Substitutions in a minibinder against an Enterococcus PfkB-domain carbohydrate kinase

The starting design was a 66-residue minibinder with this sequence: QYRFDPEVNAMPPGQLTPEKRERRRRFKLSLLERLLGQNVRPLIVAIEGREQRLRRVVIPSELANQ

Its target was a carbohydrate kinase PfkB domain-containing protein from Enterococcus: MTEEMMDQALEGVDMLHICGIALSTSELSKQNALALAKKAYEKEIAICFDFNFRSSLNDEEGMASLVATYNIILPWVTIAFGSLRDLKELLKIAVESEEAIVESFMLKYNISVFAGTYRHQKNHQKQLQGFIYQGSEKIVSEKEIYEVWDRIGTGDVFVAGTLTGLIEKWSLEKTVKFGVYSAVLAHTTVGDSPVLSKAFVLNYMENQVDVIR

This is the structural model for those sequences.
Amino acid sequence: MTEEMMDQALEGVDMLHICGIALSTSELSKQNALALAKKAYEKEIAICFDFNFRSSLNDEEGMASLVATYNIILPWVTIAFGSLRDLKELLKIAVESEEAIVESFMLKYNISVFAGTYRHQKNHQKQLQGFIYQGSEKIVSEKEIYEVWDRIGTGDVFVAGTLTGLIEKWSLEKTVKFGVYSAVLAHTTVGDSPVLSKAFVLNYMENQVDVIR
Amino acid sequence: QYRFDPEVNAMPPGQLTPEKRERRRRFKLSLLERLLGQNVRPLIVAIEGREQRLRRVVIPSELANQ
């Protein structure tokens, strides 16, 4: 991408969001993502990064290149989405506890917000649970039942829902809960995916107890 | 208040003194605070993974004002 193309793409932009798959698909896509991220950072635009790691996209040599790329981009990132596996296995952060791993990551790269999901299975029932760290505060949502795994993009919906809560200045608890419910509800639709509205998700979250009556 | 400084903000993680690391932390925190301090809907540009498309997204704020 040229300087003019990057300037035009970033005009009036408040945040740049980067899907980590862009760092794995080709050398050209990687260099374009890095150049745009660097330009955004120099323009004081906040950067959100989602690891979204796919082992199928990276061989052993590609893995070393990817990790080197992470070390270039993560110092520019303000909001990160990912998992403990990303921190432990890709970044090799080896400390005693999960909280200490995340705190070490956030300190090393100066990440202000780290969020993601835990995926659980109990008696063939899949459950999704969200977490969010901001500064030294950690919030973990309740586990939510999740019945369909055939849709790609559960992580994308969680990211969008969590970013919504951050931008709306909700509590971290409401933010991560909204992210999880958004992802769960996106998986319950079949065929034509109805557009999930903020109002629909909020209403579902607030009325769960009433349904049980 | 906290502005971009290439000798601090563009350095690899292992090359910063504790003082410069704290300056970078404060700069990046200020970026978050500016993003979240807006009274209008933020404009997001997303780099999508496999198709390498740039996508411009506005997050609705309609419920926040009710």

All structures and outcomes here were predicted by computation, and none was checked by experiment. Target residues are labelled as such; the others belong to the binder.

The binder's first strand ran along a target strand, with L43, V45 and I47 making backbone hydrogen bonds to the target's D14 to C19 stretch. Its second helix laid L31, L32 and L35 over target A46, I79 and M15, while K28 reached the target backbone around P75 and N110. F4, N9 and F27 gathered around target Y41, and R3 and R34 formed salt bridges with target E44. On the second strand, I59 rested against target T164 and I167. Each candidate was compared with its parent, the best design up to that point.

Candidate 1. A10F, in the first helix, was predicted to boost binding. Alanine had made no steady contact, whereas the phenylalanine ring lay against target K38, Y41, E42 and W76. It probably filled an unused patch formed by aromatic rings and the aliphatic stems of charged side chains. Neighbouring N9 also gained a hydrogen bond to target Y41. This design became the parent.

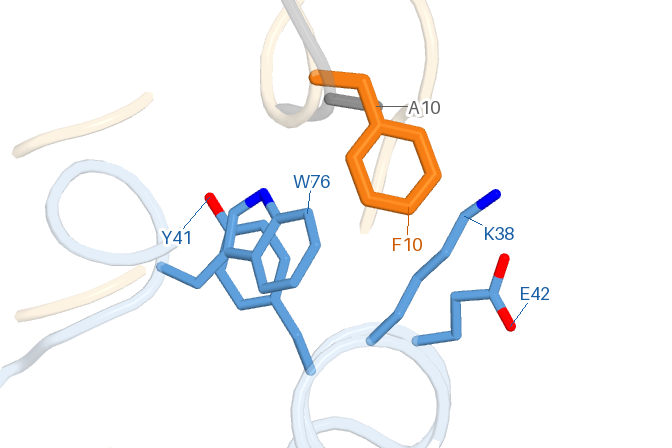
A10F beside target K38, Y41, E42 and W76, with the old side chain gray, the new one orange and target residues blue. The close-ups each come from a single predicted structure, whose polar contacts are dashed; the discussion ignores those that don't recur across predictions.

Candidate 2. With I47Q, in the first strand, predicted affinity was much lower. Isoleucine had nestled among target L16, I18, A33 and L36 while its backbone paired with target H17 and C19. In a shifted pose, glutamine only grazed target P194, and L43 lost its bonds to target D14. A polar amide apparently could not hold the strand on this hydrophobic surface.

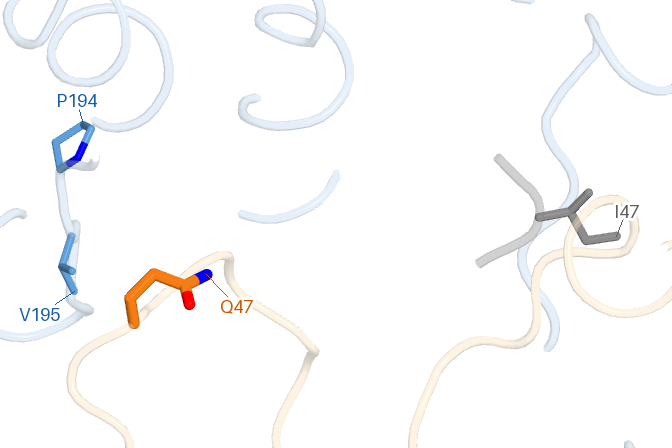
I47Q with target P194 and V195, the old binder overlaid on the new pose.

Candidate 3. L36Y, in the loop after the second helix, made the modelled interaction far weaker. Leucine had leaned on target L166 and I167. The variant could not be placed reliably, so there were no new contacts to interpret; the larger, rigid ring may have fitted poorly at the end of that target helix.

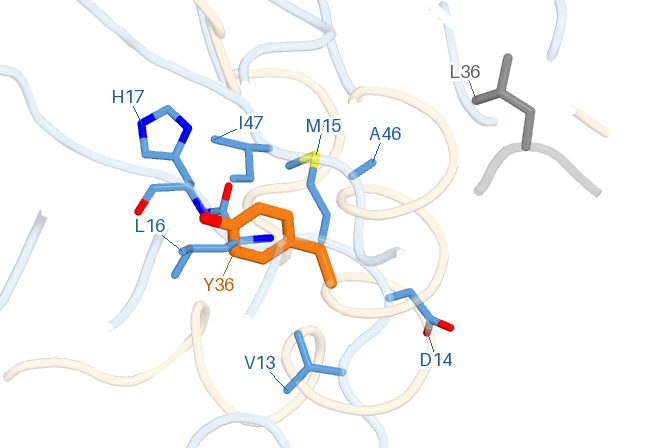
L36Y overlaid on the parent's pose, with target V13 to H17, A46 and I47.

Candidate 4. Q52I, in the second strand, brought a large predicted loss. Glutamine had rested against target S29, and the isoleucine variant had no dependable binding pose. Branching close to the backbone may have been awkward here, but that modest original contact did not explain the size of the effect.

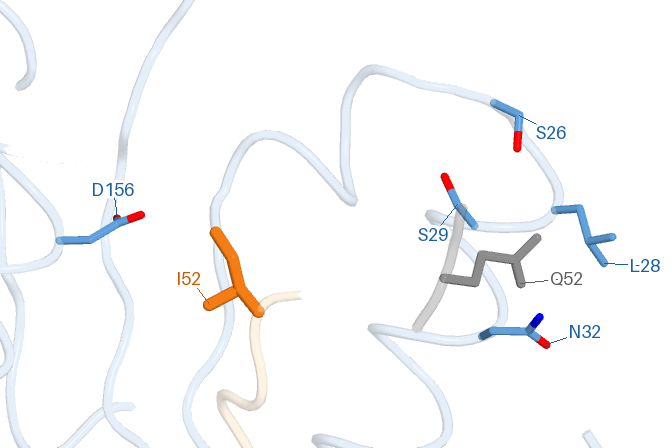
Q52I overlaid on the parent's pose, with target S26, L28, S29, N32 and D156.

Candidate 5. F4A, in the N-terminal loop, was predicted to diminish binding. Phenylalanine had covered target Y41, E42 and E44, with a backbone hydrogen bond to the last, while alanine merely brushed target E44. N9 also lost a hydrogen bond to target Y41. A methyl group seemed too small to seat this part of the binder.

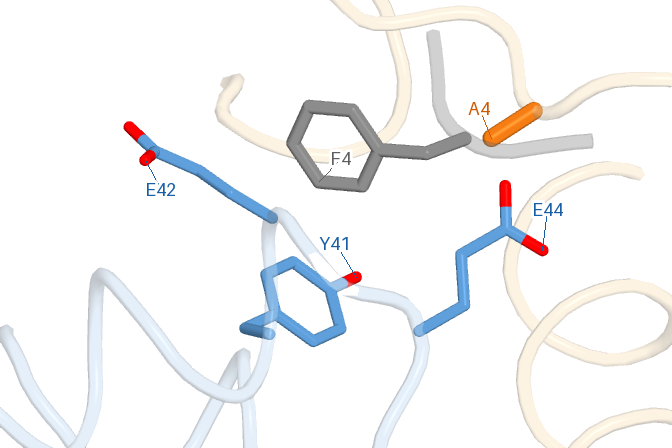
F4A with target Y41, E42 and E44.

Candidate 6. After K28I, in the second helix, predicted affinity fell sharply. Lysine had hydrogen-bonded to the backbone of target P75, V77, Y109 and N110, an arrangement suited to an ammonium group on a long, flexible stem. Isoleucine offered neither the reach nor the donor, which probably explained why no reliable pose emerged.

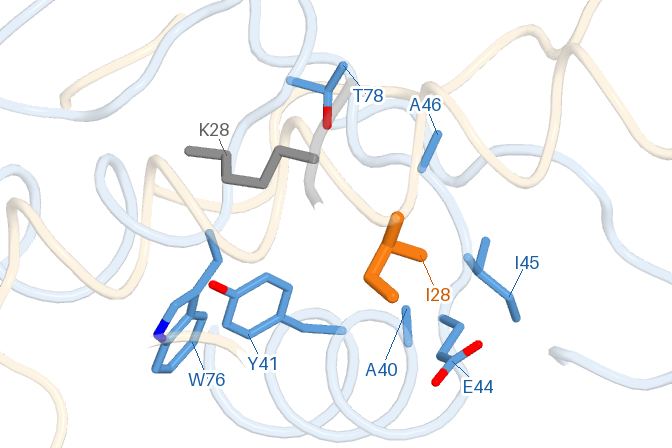
K28I overlaid on the parent's pose, with target residues including Y41, E44, A46, W76 and T78.

Candidate 7. The loop substitutions R50E and E62H were together predicted to be harmful. R50 had sat near the like-charged target R54, and glutamate only skimmed target I21 and T25. E62 had scarcely reached target L196, whereas histidine lay against target Y204 and hydrogen-bonded to it. Both changes looked reasonable locally, but the pose moved, and A46 and P60 lost contact with target H17 and T164, respectively. Neither substitution could be singled out.

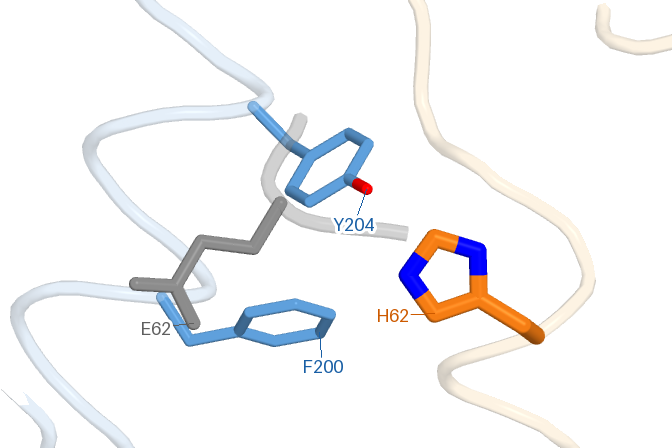
E62H with target F200 and Y204, the old binder overlaid on the new pose.

Candidate 8. L36Q, in the loop after the second helix, made the modelled interaction stronger. Glutamine kept leucine's contact with target I167, touched target K169 and hydrogen-bonded to the backbone of target L166. A slender, flexible donor may have suited this helix end better than leucine or tyrosine. The pose also shifted, and the first strand changed register: R41 now paired with target D14, and L43 with target M15 and H17. The new parent carried A10F and L36Q.

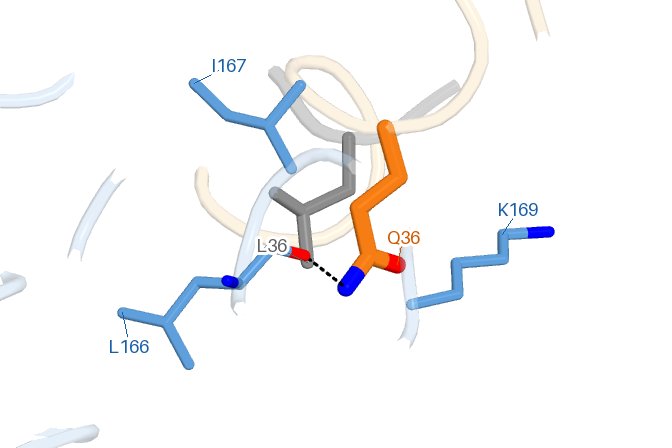
L36Q with target L166, I167 and K169.

Candidate 9. L43Y, in the first strand, was predicted to diminish binding greatly. Leucine had fitted among target A9, V13 and L16; of these, tyrosine retained only V13. Its backbone slipped back to pair with target D14 and M15, and R41 lost its backbone bonds to target D14. The ring was probably too bulky for the hydrophobic niche that leucine had occupied.

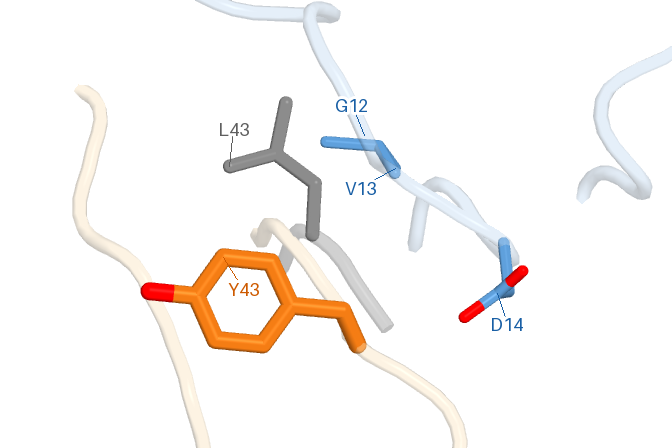
L43Y with target G12, V13 and D14, the old binder overlaid on the new pose.

Candidate 10. Q52N, in the second strand, lowered predicted affinity. In this parent, glutamine hydrogen-bonded to target N32 and the backbone of target S29. Asparagine still touched target S29 but made neither bond, plausibly because its amide sat on a shorter stem. R41 also lost its backbone pairing with target D14.

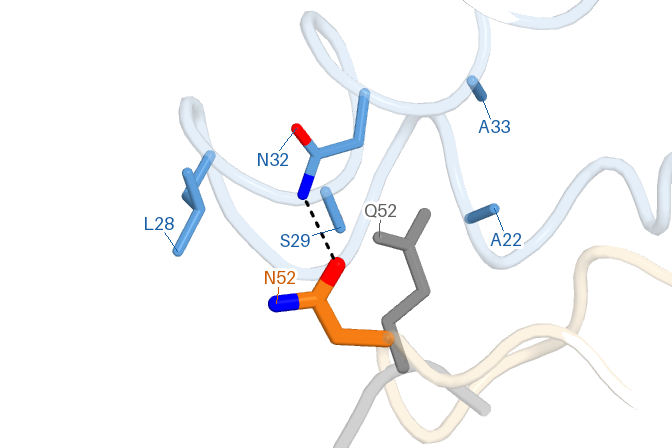
Q52N with target A22, L28, S29, N32 and A33.

Candidate 11. R25Y in the second helix, combined with L43N in the first strand, gave a predicted loss. Tyrosine made fuller contact with target N110 than arginine had. Asparagine left target A9 and L16 and hydrogen-bonded to the backbone of target G12, as the pose shifted and the strand returned to its earlier register. The resemblance to L43Y suggested that losing leucine mattered, although the two effects were not separated.

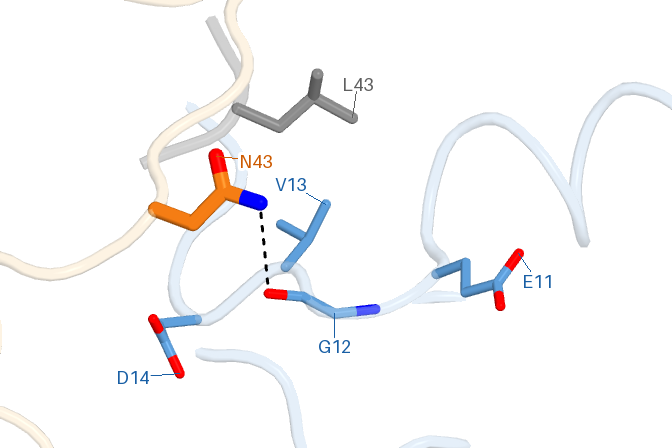
L43N with target E11, G12, V13 and D14, the old binder overlaid on the new pose.

Candidate 12. With L35A, in the second helix, the modelled interaction became much weaker. Leucine had pressed against target D14, M15 and A46, whereas alanine hardly reached the surface. V40 also lost contact with target I167, and R41 lost its backbone bonds to target D14. Leucine's bulk appeared to support the junction where the binder's helix and strand met the target.

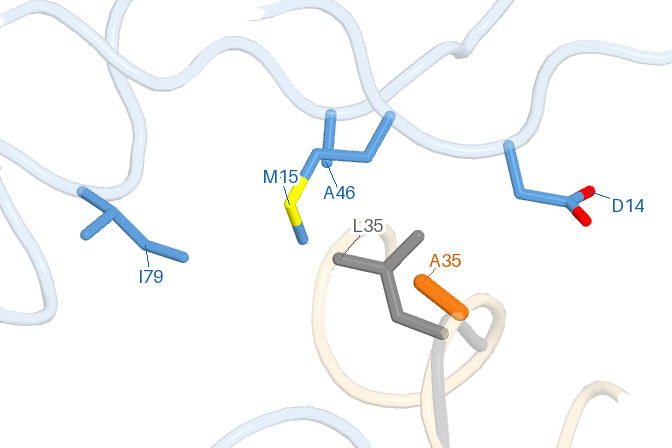
L35A with target D14, M15, A46 and I79.

Candidate 13. A46R, in the binder's first strand, was predicted to be harmful. Neither alanine nor arginine held a steady target contact, so direct interactions offered no explanation. Elsewhere, P42 lost contact with target M15, and Q52 and R56 lost hydrogen bonds to the target backbone, hinting at an indirect disturbance of the strands.

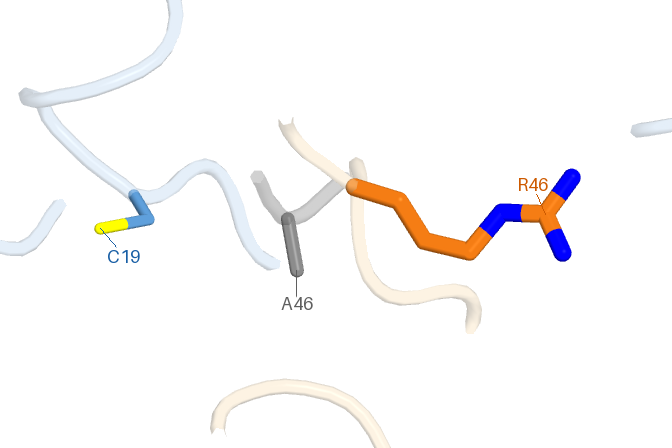
A46R with target C19.

Candidate 14. K28Y in the second helix and P60W in the C-terminal loop together left predicted affinity far lower. No trustworthy pose was obtained. Proline had only brushed target E168 and K198, while lysine had supplied its cluster of bonds to the target backbone. Given K28I, removing lysine was a likely cause, though the bulky tryptophan could have contributed.

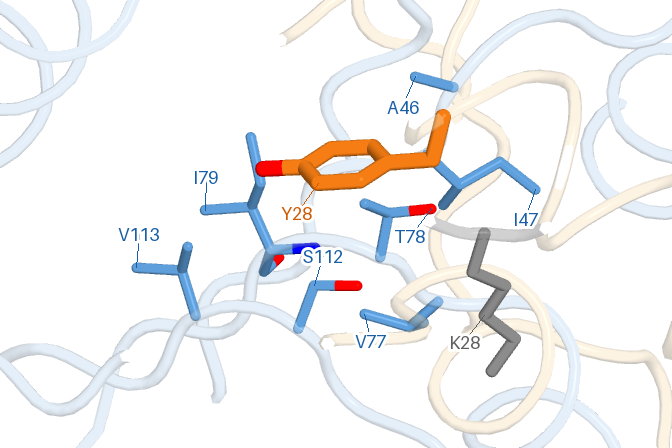
K28Y overlaid on the parent's pose, with target residues including A46, V77, T78, I79 and S112.

Candidate 15. F10H, in the first helix, weakened the modelled interaction. Histidine stayed against target E42 and gained a hydrogen bond to it, but gave up phenylalanine's contacts with target K38, Y41 and W76. Taken with the original alanine, this suggested that broad nonpolar coverage was worth more here than an added polar bond.

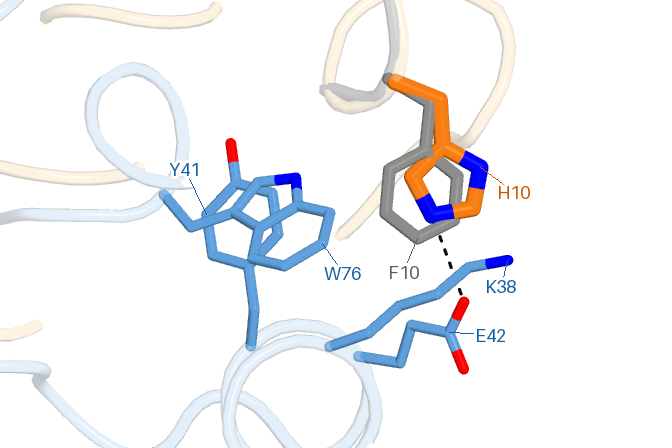
F10H with target K38, Y41, E42 and W76.

Candidate 16. L54V, in the second strand, resulted in a predicted loss. Leucine had reached target M1, while valine found no steady partner, and Q52 lost its bond to the backbone of target S29. Although well suited to strands in general, valine was presumably too short to reach the target from here.

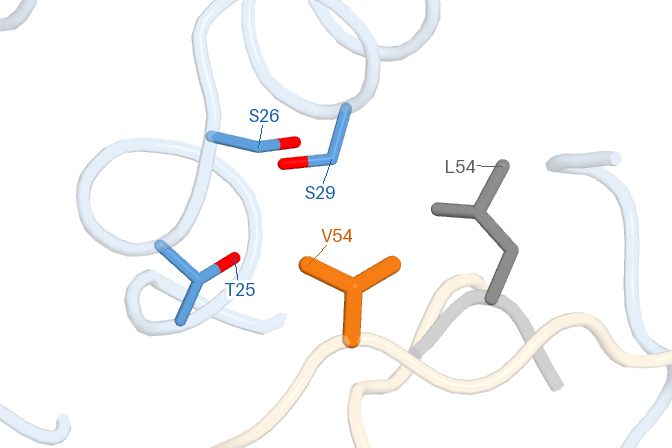
L54V with target T25, S26 and S29, the old binder overlaid on the new pose.

Candidate 17. P42V and Q52L, one in each strand, were together predicted to be helpful. Valine kept proline's contact with target M15, while leucine lay against target S29 without glutamine's hydrogen bonds. R41 gained backbone pairing with target M15, and V45 gained contact with target L16, although R56 lost some bonds to the target backbone. Replacing proline may have made the strand more regular, and leucine may have fitted where isoleucine and asparagine had fared poorly. Neither substitution was tried alone, and both were carried forward.

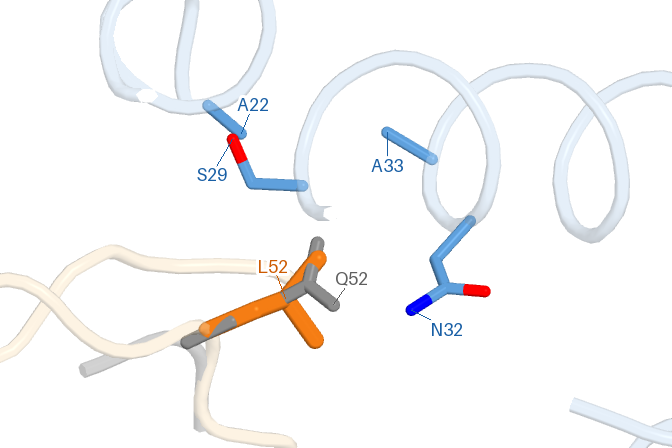
Q52L with target A22, S29, N32 and A33.

Candidate 18. F27R and L31V, both in the second helix, were predicted to diminish binding. Arginine formed a salt bridge with target E44 but lacked phenylalanine's contact with target Y41. Valine kept leucine's contact with target A46 but no longer reached target E44. Because R3 lost its own bridge to target E44, the pair seemed to swap one salt bridge for another while sacrificing packing. Their separate shares remained unknown.

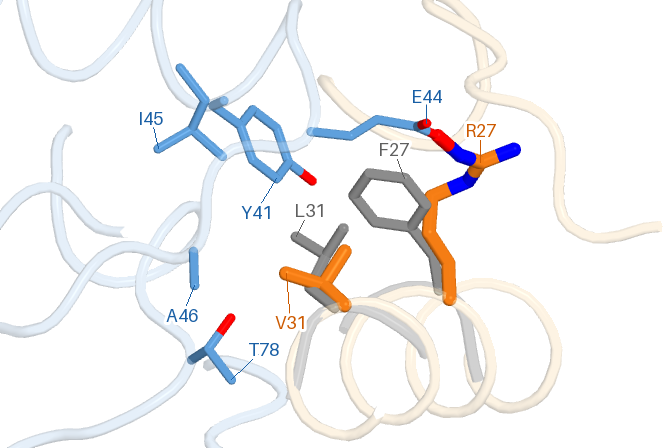
F27R and L31V with target Y41, E44, I45, A46 and T78.

The best design overall was candidate 17, carrying A10F, L36Q, P42V and Q52L. Its interface was modelled with confidence, and its predicted affinity was far higher than that of the starting design.

Its sequence was: QYRFDPEVNFMPPGQLTPEKRERRRRFKLSLLERLQGQNVRVLIVAIEGRELRLRRVVIPSELANQ

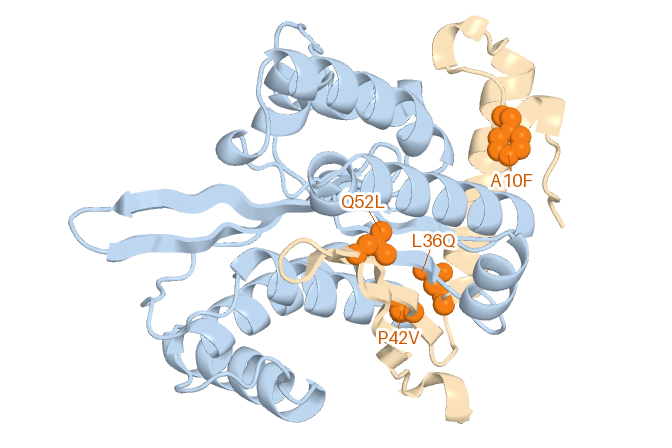
The whole final complex, with the target pale blue, the binder pale orange and side chains that differ from the start as orange spheres.

For this target, the predictions favored a binder strand paired along target D14 to C19, with aliphatic side chains facing the adjoining hydrophobic surface. Leucine was preferred to tyrosine at position 43, and isoleucine to glutamine at 47, the latter tested only in the earlier register. Valine at 42 and leucine at 52 were favored as a pair. On the second helix, the predictions called for lysine at 28, to bond with the target backbone around P75 and N110, and a full-sized leucine at 35 over target M15 and A46. They also favored phenylalanines at 4 and 10 around target Y41, and a flexible hydrogen-bond donor, glutamine, at 36 near target L166.

The changes to avoid, by these predictions, were shrinking the hydrophobic residues at 4, 35 or 54, replacing K28, and introducing tyrosine at 36 or 43, arginine at 46, or isoleucine or asparagine at 52. Around target Y41, a new hydrogen bond or salt bridge did not make up for lost nonpolar packing.